The starting design is a 68-residue helical minibinder that rests mainly on its second helix against a heme-binding protein from Gammaproteobacteria. Every structure and binding effect here is computed, with nothing measured at the bench.

The target: MGDNWSRKMKKSLKGILVSLGLVSAMQVQGGELPLDMALEAARAALAACQKDGYKVTVAVLDFHGETKVLLKDDGSTIHTKDTAYRKAYTLVTLGPIFNLDTSSAAQKMLSGKPSEPGFLTIPNVAPLPGAVAIRKSGELVGAVGVGGAPGGAKDEACAEQGVAAVKAKLNK

The starting binder: ERQKYLEIAQKITNAADKKGNIPLAQRYNSLYEELAIAPDAVSTQIMISQIQRAIASDADEVKEALSN

Along helix 2, the binder's I22 meets target Y54, while A25, Q26 and N29 gather around the target loop carrying P150. Farther on, the binder's S30, E33, E34 and I37 face a surface that includes target T77, H79, K87 and L128. Helix 1 contributes D17, beside target P150 and K154. All mutations are in the binder, and each candidate is built from and compared with the best design so far, the incumbent.

The first candidate is Q26N/E33D. Q26 hydrogen-bonds to the backbone of target K55 and leans on P150, while E33 forms a salt bridge with target K87 and lies against L128. In the presence of Q26N/E33D, predicted binding appears diminished. The binder shifts: N26 only grazes target G148, D33 keeps L128 but loses the bridge, and contacts made by binder I22, A25 and N29 fall away. Both side chains are one carbon shorter, so lost reach is a plausible cause, though their effects can't be separated.

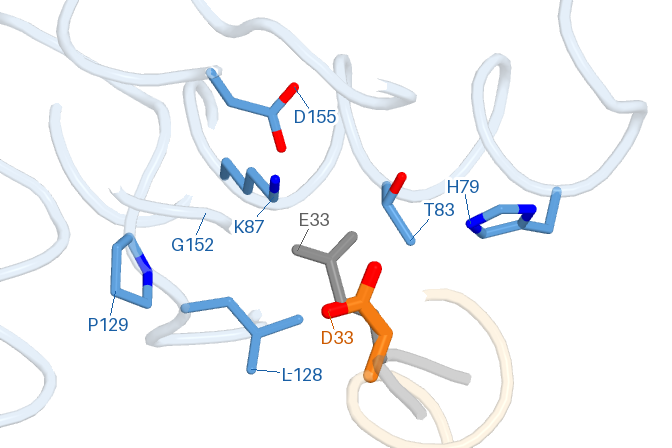
E33D among target residues including K87 and L128, with the old side chain gray, the new one orange and the target's residues blue. Dashes in these pictures mark polar contacts in a single prediction; the text follows the consensus of the predictions, so the two can differ.

D17A replaces the helix 1 aspartate that touches target P150 and pairs with the charge of K154. In this variant, the modelled bond with the target is weaker than in the incumbent. Alanine makes no lasting contact, which suggests that the position needs enough side chain to reach those two residues.

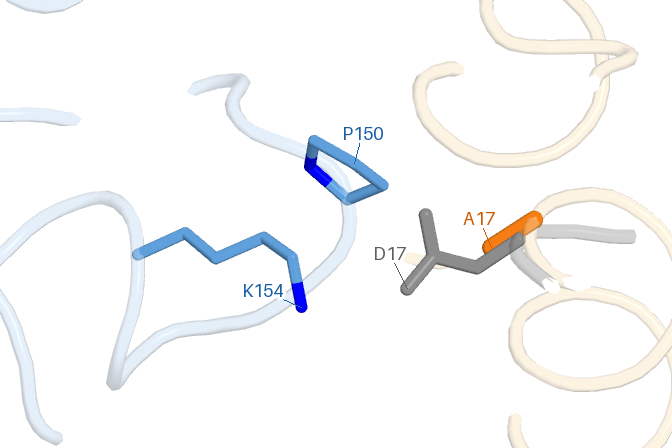
D17A beside target P150 and K154.

I22A/E34K changes two helix 2 residues: I22, which sits against target Y54, and E34, which touches target H79 near the like charge of D82. So here's the deal with this variant: it is predicted to bind far worse. No reliable placement on the target emerges, so there are no new contacts to interpret. Losing the hydrophobic contact with Y54 could matter, as could reversing the charge at position 34.

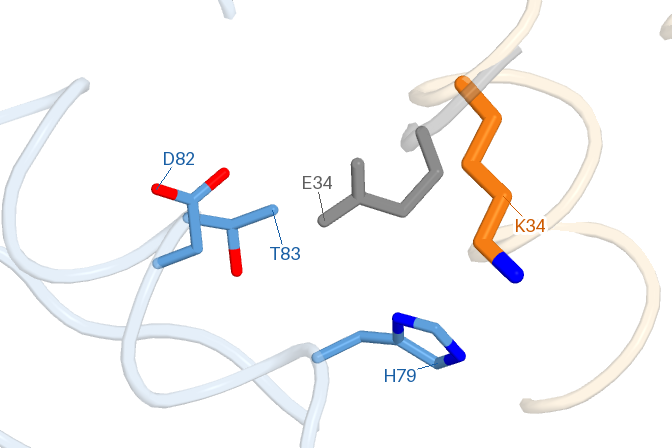
E34K with target H79, D82 and T83.

D17E/I46K lengthens the acid that meets target P150 and K154, and puts lysine at a helix 3 position with no regular target contact. With these mutations, predicted binding appears enhanced, and the pair is carried forward. E17 keeps the same partners, K46 stays out of the interface, and binder A25 loses its contact with P150. Glutamate may span the gap more comfortably, but the contacts don't show which mutation helps.

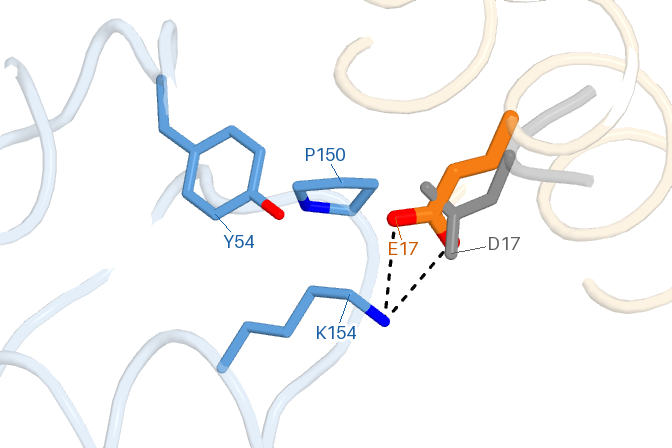
D17E with target Y54, P150 and K154.

S67K alters a loop residue near the binder's C-terminus that doesn't engage the target. In the S67K variant, the computed bond is about as strong as in the incumbent. Lysine finds no partner either, which probably explains the tie, and S67 stays.

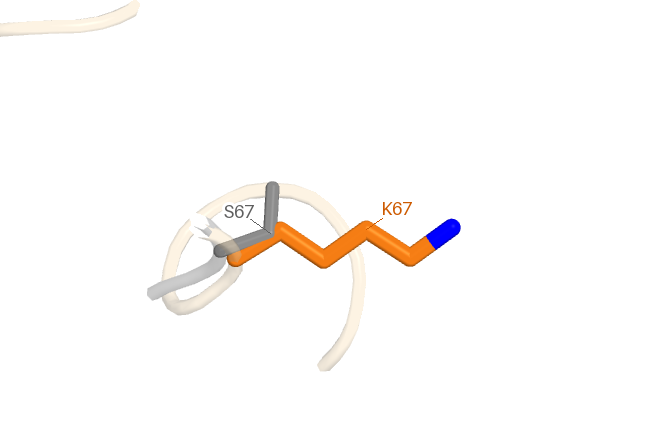
S67K, with no target residue near enough to draw.

E17A/I22V trims both the glutamate at target P150 and K154 and the isoleucine on target Y54. Here's the deal with this pair: it is expected to bind worse. A17 merely brushes P150, and V22 does the same at target G53 and Y54. Binder A25 regains P150, but S30 loses its hydrogen bond to target T77. Smaller side chains seem to loosen this end of the interface, with each mutation's share unknown.

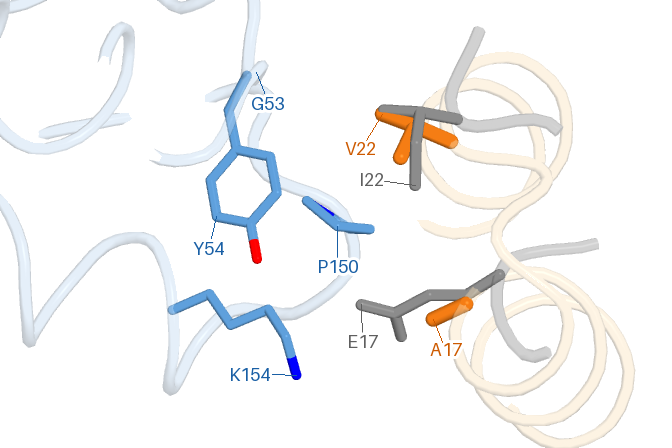
E17A/I22V with target G53, Y54, P150 and K154.

E17Y puts an aromatic ring in place of that same glutamate, with its P150 contact and K154 salt bridge. In the presence of E17Y, predicted binding appears essentially unaffected, so E17 remains. Tyrosine lies against both target residues. Packing can apparently stand in for the charge pair, making reach more important here than a negative charge.

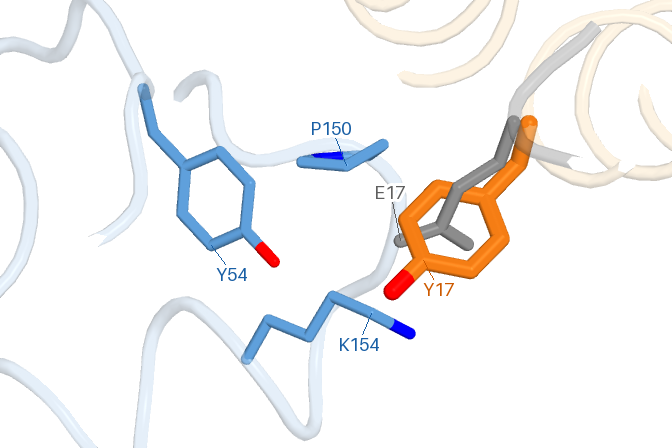
E17Y near target Y54, P150 and K154.

S30E changes a helix 2 serine that hydrogen-bonds to target T77. In this variant, the modelled bond with the target is stronger, making it the new incumbent. E30 retains the hydrogen bond and also presses against target T77 and H79, while binder E33 and E34 gain hydrogen bonds to H79. E34 no longer sits close to target D82. These changes seem to outweigh two losses: binder Q26's bond to the K55 backbone and I37's contact with target R86.

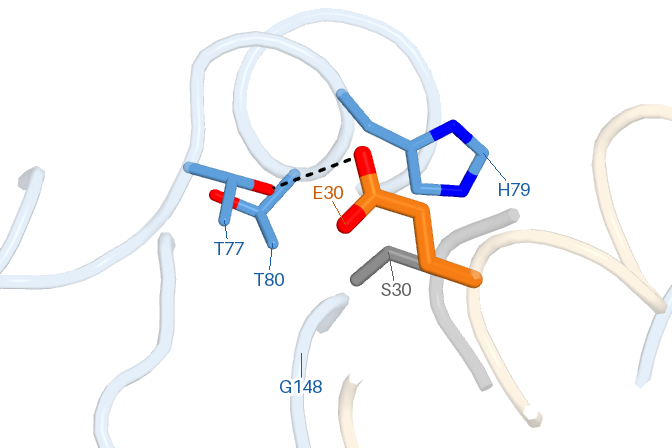
S30E with target T77, H79, T80 and G148.

N29Y replaces an asparagine that hydrogen-bonds to the backbone of target A149 and touches P150 and G151. So here's the deal with N29Y: it is predicted to bind better, and it is kept. Tyrosine covers target P150, G151 and G152 and hydrogen-bonds to the G152 backbone. Binder E17 adds a hydrogen bond to target Y54, and Q26 recovers the K55 backbone and meets target G148. Glycines leave the backbone exposed, which likely suits a flat ring with a polar tip.

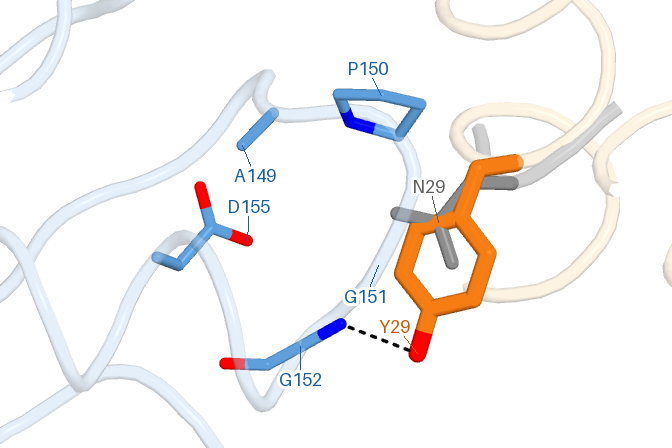
N29Y alongside target A149, P150, G151, G152 and D155.

R2K exchanges one positive residue for another at the start of helix 1, where arginine has no steady partner on the target. With R2K present, computed binding appears about the same. Lysine also stays clear of the target, presumably leaving the interface as it was, and the incumbent stands.

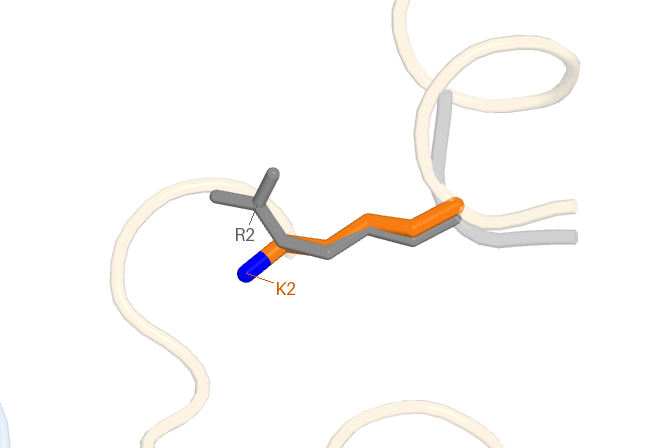
R2K, with no target residue within drawing distance.

E34M replaces the glutamate that now both touches and hydrogen-bonds to target H79. In the E34M variant, the predicted bond is about as strong as in the incumbent, which keeps its place. Methionine holds the H79 contact without the hydrogen bond. Binder E30 gains bonds to the backbone of target H79 and T80, while E17 loses its packing against target K154. The gains and losses may simply cancel.

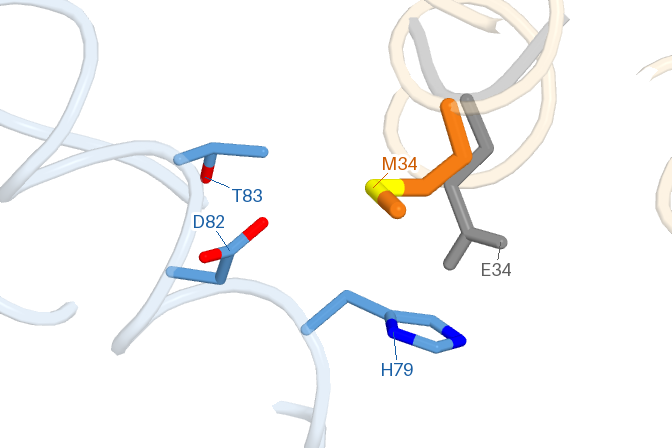
E34M with target H79, D82 and T83.

A36L enlarges a helix 2 alanine that only skims target L120 and L128. The deal with this candidate is that it binds about the same in the model, so it isn't adopted. Leucine does settle against L128, but extra hydrophobic contact here seems to add little.

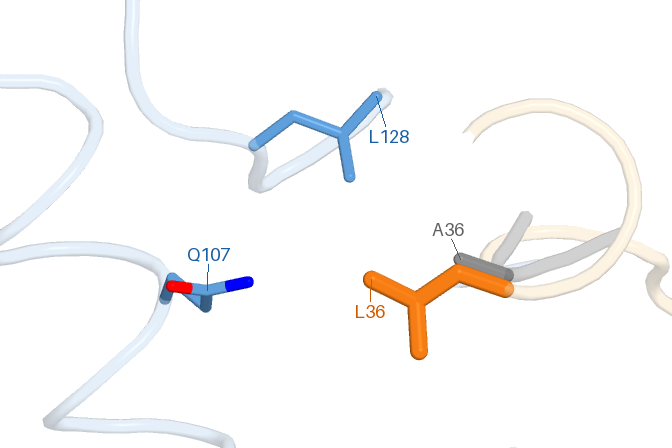
A36L with target Q107 and L128.

E30N/A38L changes the glutamate on target T77 and H79, along with a loop alanine that grazes target L120. In the presence of both, predicted binding appears greatly diminished. N30 still hydrogen-bonds to T77 but no longer packs against it or H79, and L38 makes no more contact than alanine did. Binder P39 picks up L120, while E17 loses its hydrogen bond to target Y54. Lost packing at position 30 is a reasonable suspect, although the leucine may contribute.

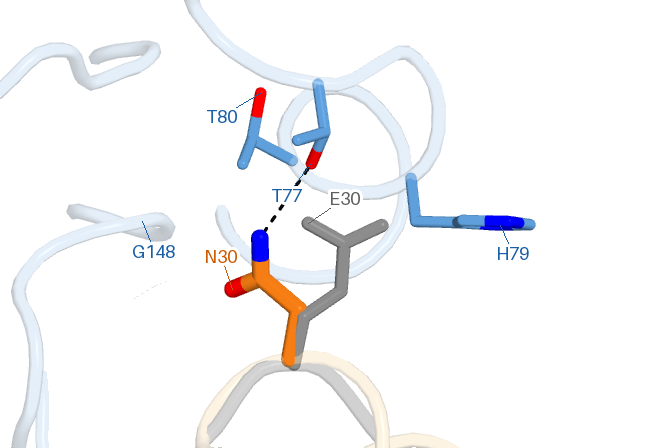
E30N with target T77, H79, T80 and G148.

E30I swaps the same glutamate, with its T77 hydrogen bond and its packing on T77 and H79, for a branched hydrophobic residue. In this variant, the computed bond is weaker than in the incumbent. Isoleucine touches target H79 but gives up T77 altogether. The site seems to prefer length and a polar end together, as glutamate provides.

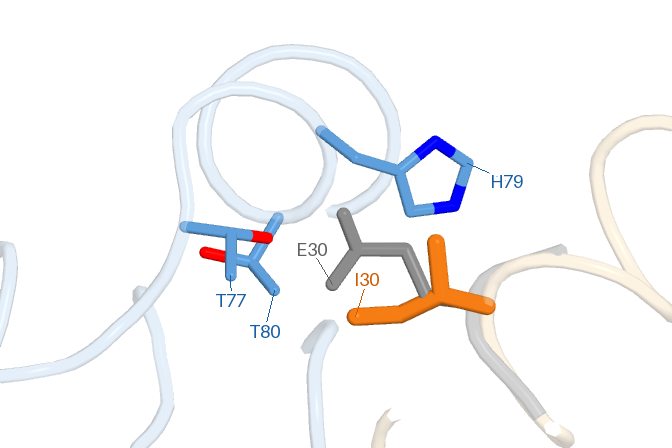
E30I with target T77, H79 and T80.

E33A removes the acid that bridges to target K87, rests on L128 and sits near the like charge of D155. So here's the deal with E33A: it is predicted to bind far worse. Alanine retains only a faint touch on L128. The salt bridge and packing are apparently worth much more than any relief from repulsion by D155.

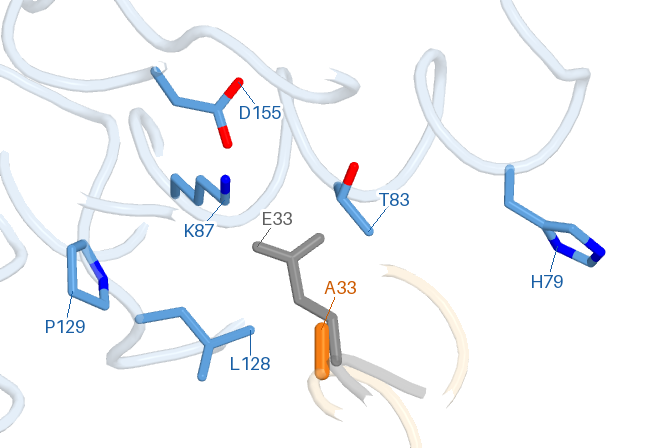
E33A among target residues including K87, L128 and D155.

E33A/A36T combines that change to the partner of target K87 with a threonine where A36 skims target L120 and L128. With this pair, modelled binding appears sharply diminished. A33 contacts L128, and T36 remains as marginal as alanine. Among other rearrangements, binder E34 trades its H79 hydrogen bond for a salt bridge with target R86. Given the result for E33A alone, the missing glutamate is the likely cause.

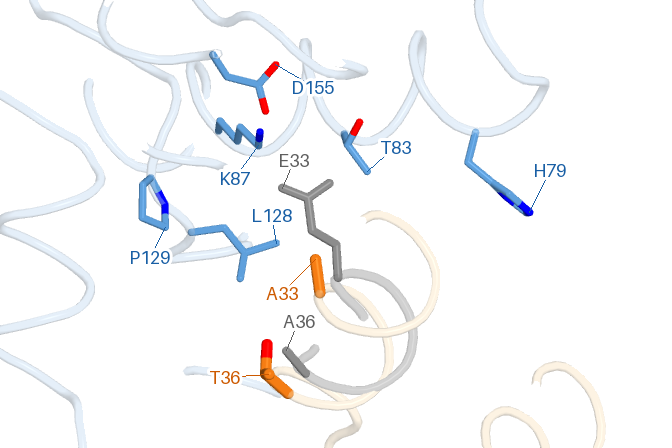
E33A/A36T with target residues including H79, K87 and L128.

Y29F/P39D takes the hydroxyl off the tyrosine that covers target P150 through G152, and replaces a loop proline resting on target T121. In this variant, the predicted bond is far weaker than in the incumbent. F29 keeps the packing but loses the hydrogen bond to the G152 backbone, and D39 touches target L120 and T121. The cost could come from that lost bond, from a charge beside a leucine, or from a floppier loop.

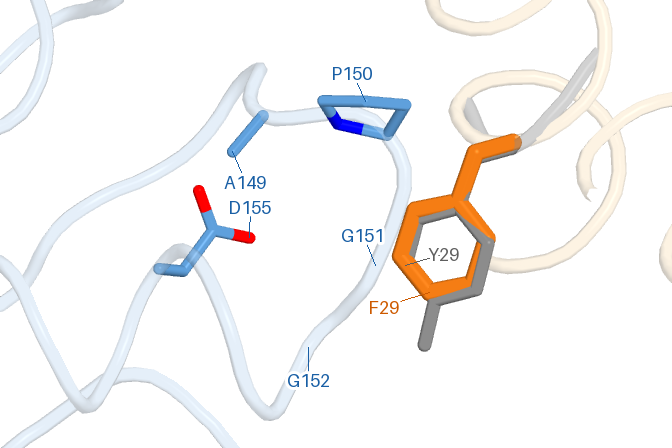
Y29F alongside target A149, P150, G151, G152 and D155.

E34M/M47W replaces the glutamate bonded to target H79 and a helix 3 methionine that has no consistent target contact. Here's the deal with this variant: it is predicted to bind better, and it becomes the incumbent. M34 and W47 both lie against H79, and the changes at binder E30 and E17 repeat those seen with E34M alone. Since that single mutation was a tie, the gain probably comes from tryptophan reaching across from helix 3, though it may depend on having M34 nearby.

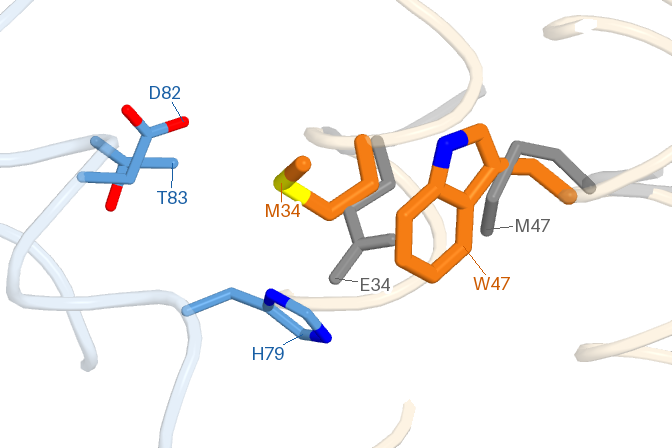
E34M/M47W with target H79, D82 and T83.

That candidate is the best overall. It carries D17E/N29Y/S30E/E34M/I46K/M47W and is predicted to bind far better than the starting design, with a confidently modelled interface.

The final binder: ERQKYLEIAQKITNAAEKKGNIPLAQRYYELYEMLAIAPDAVSTQKWISQIQRAIASDADEVKEALSN

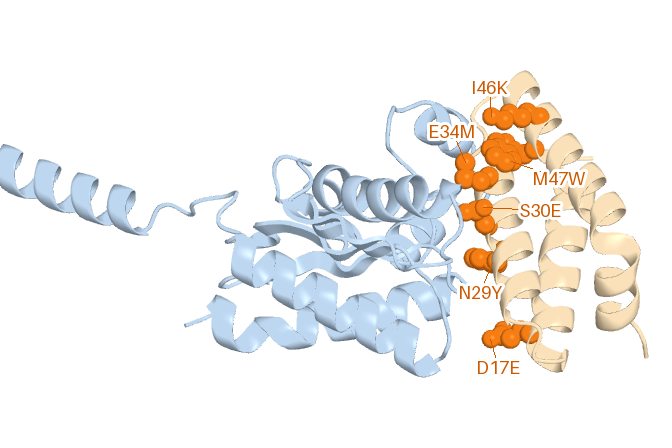
The whole final complex, with the target pale blue, the binder pale orange and the side chains that differ from the start as orange spheres.

For this target, the predictions favor a helix with long, polar-tipped side chains at its center. Binder position 33 wants glutamate to reach target K87, and position 30 wants glutamate to hydrogen-bond and pack around target T77, H79 and T80. Tyrosine at 29 suits the target's P150 to G152 loop. Position 17 needs to reach target P150 and K154, which either glutamate or tyrosine can do. Tryptophan at 47, together with methionine at 34, adds favorable packing on target H79.

The predictions argue most clearly against alanine at 17 or 33 and against isoleucine at 30. It is also prudent to keep binder I22, Q26, A38, P39 and the Y29 hydroxyl, and to avoid lysine at 34, although that evidence comes only from paired mutations. Extra bulk at 36 and lysine at 2 or 67 leave predicted binding about where it was.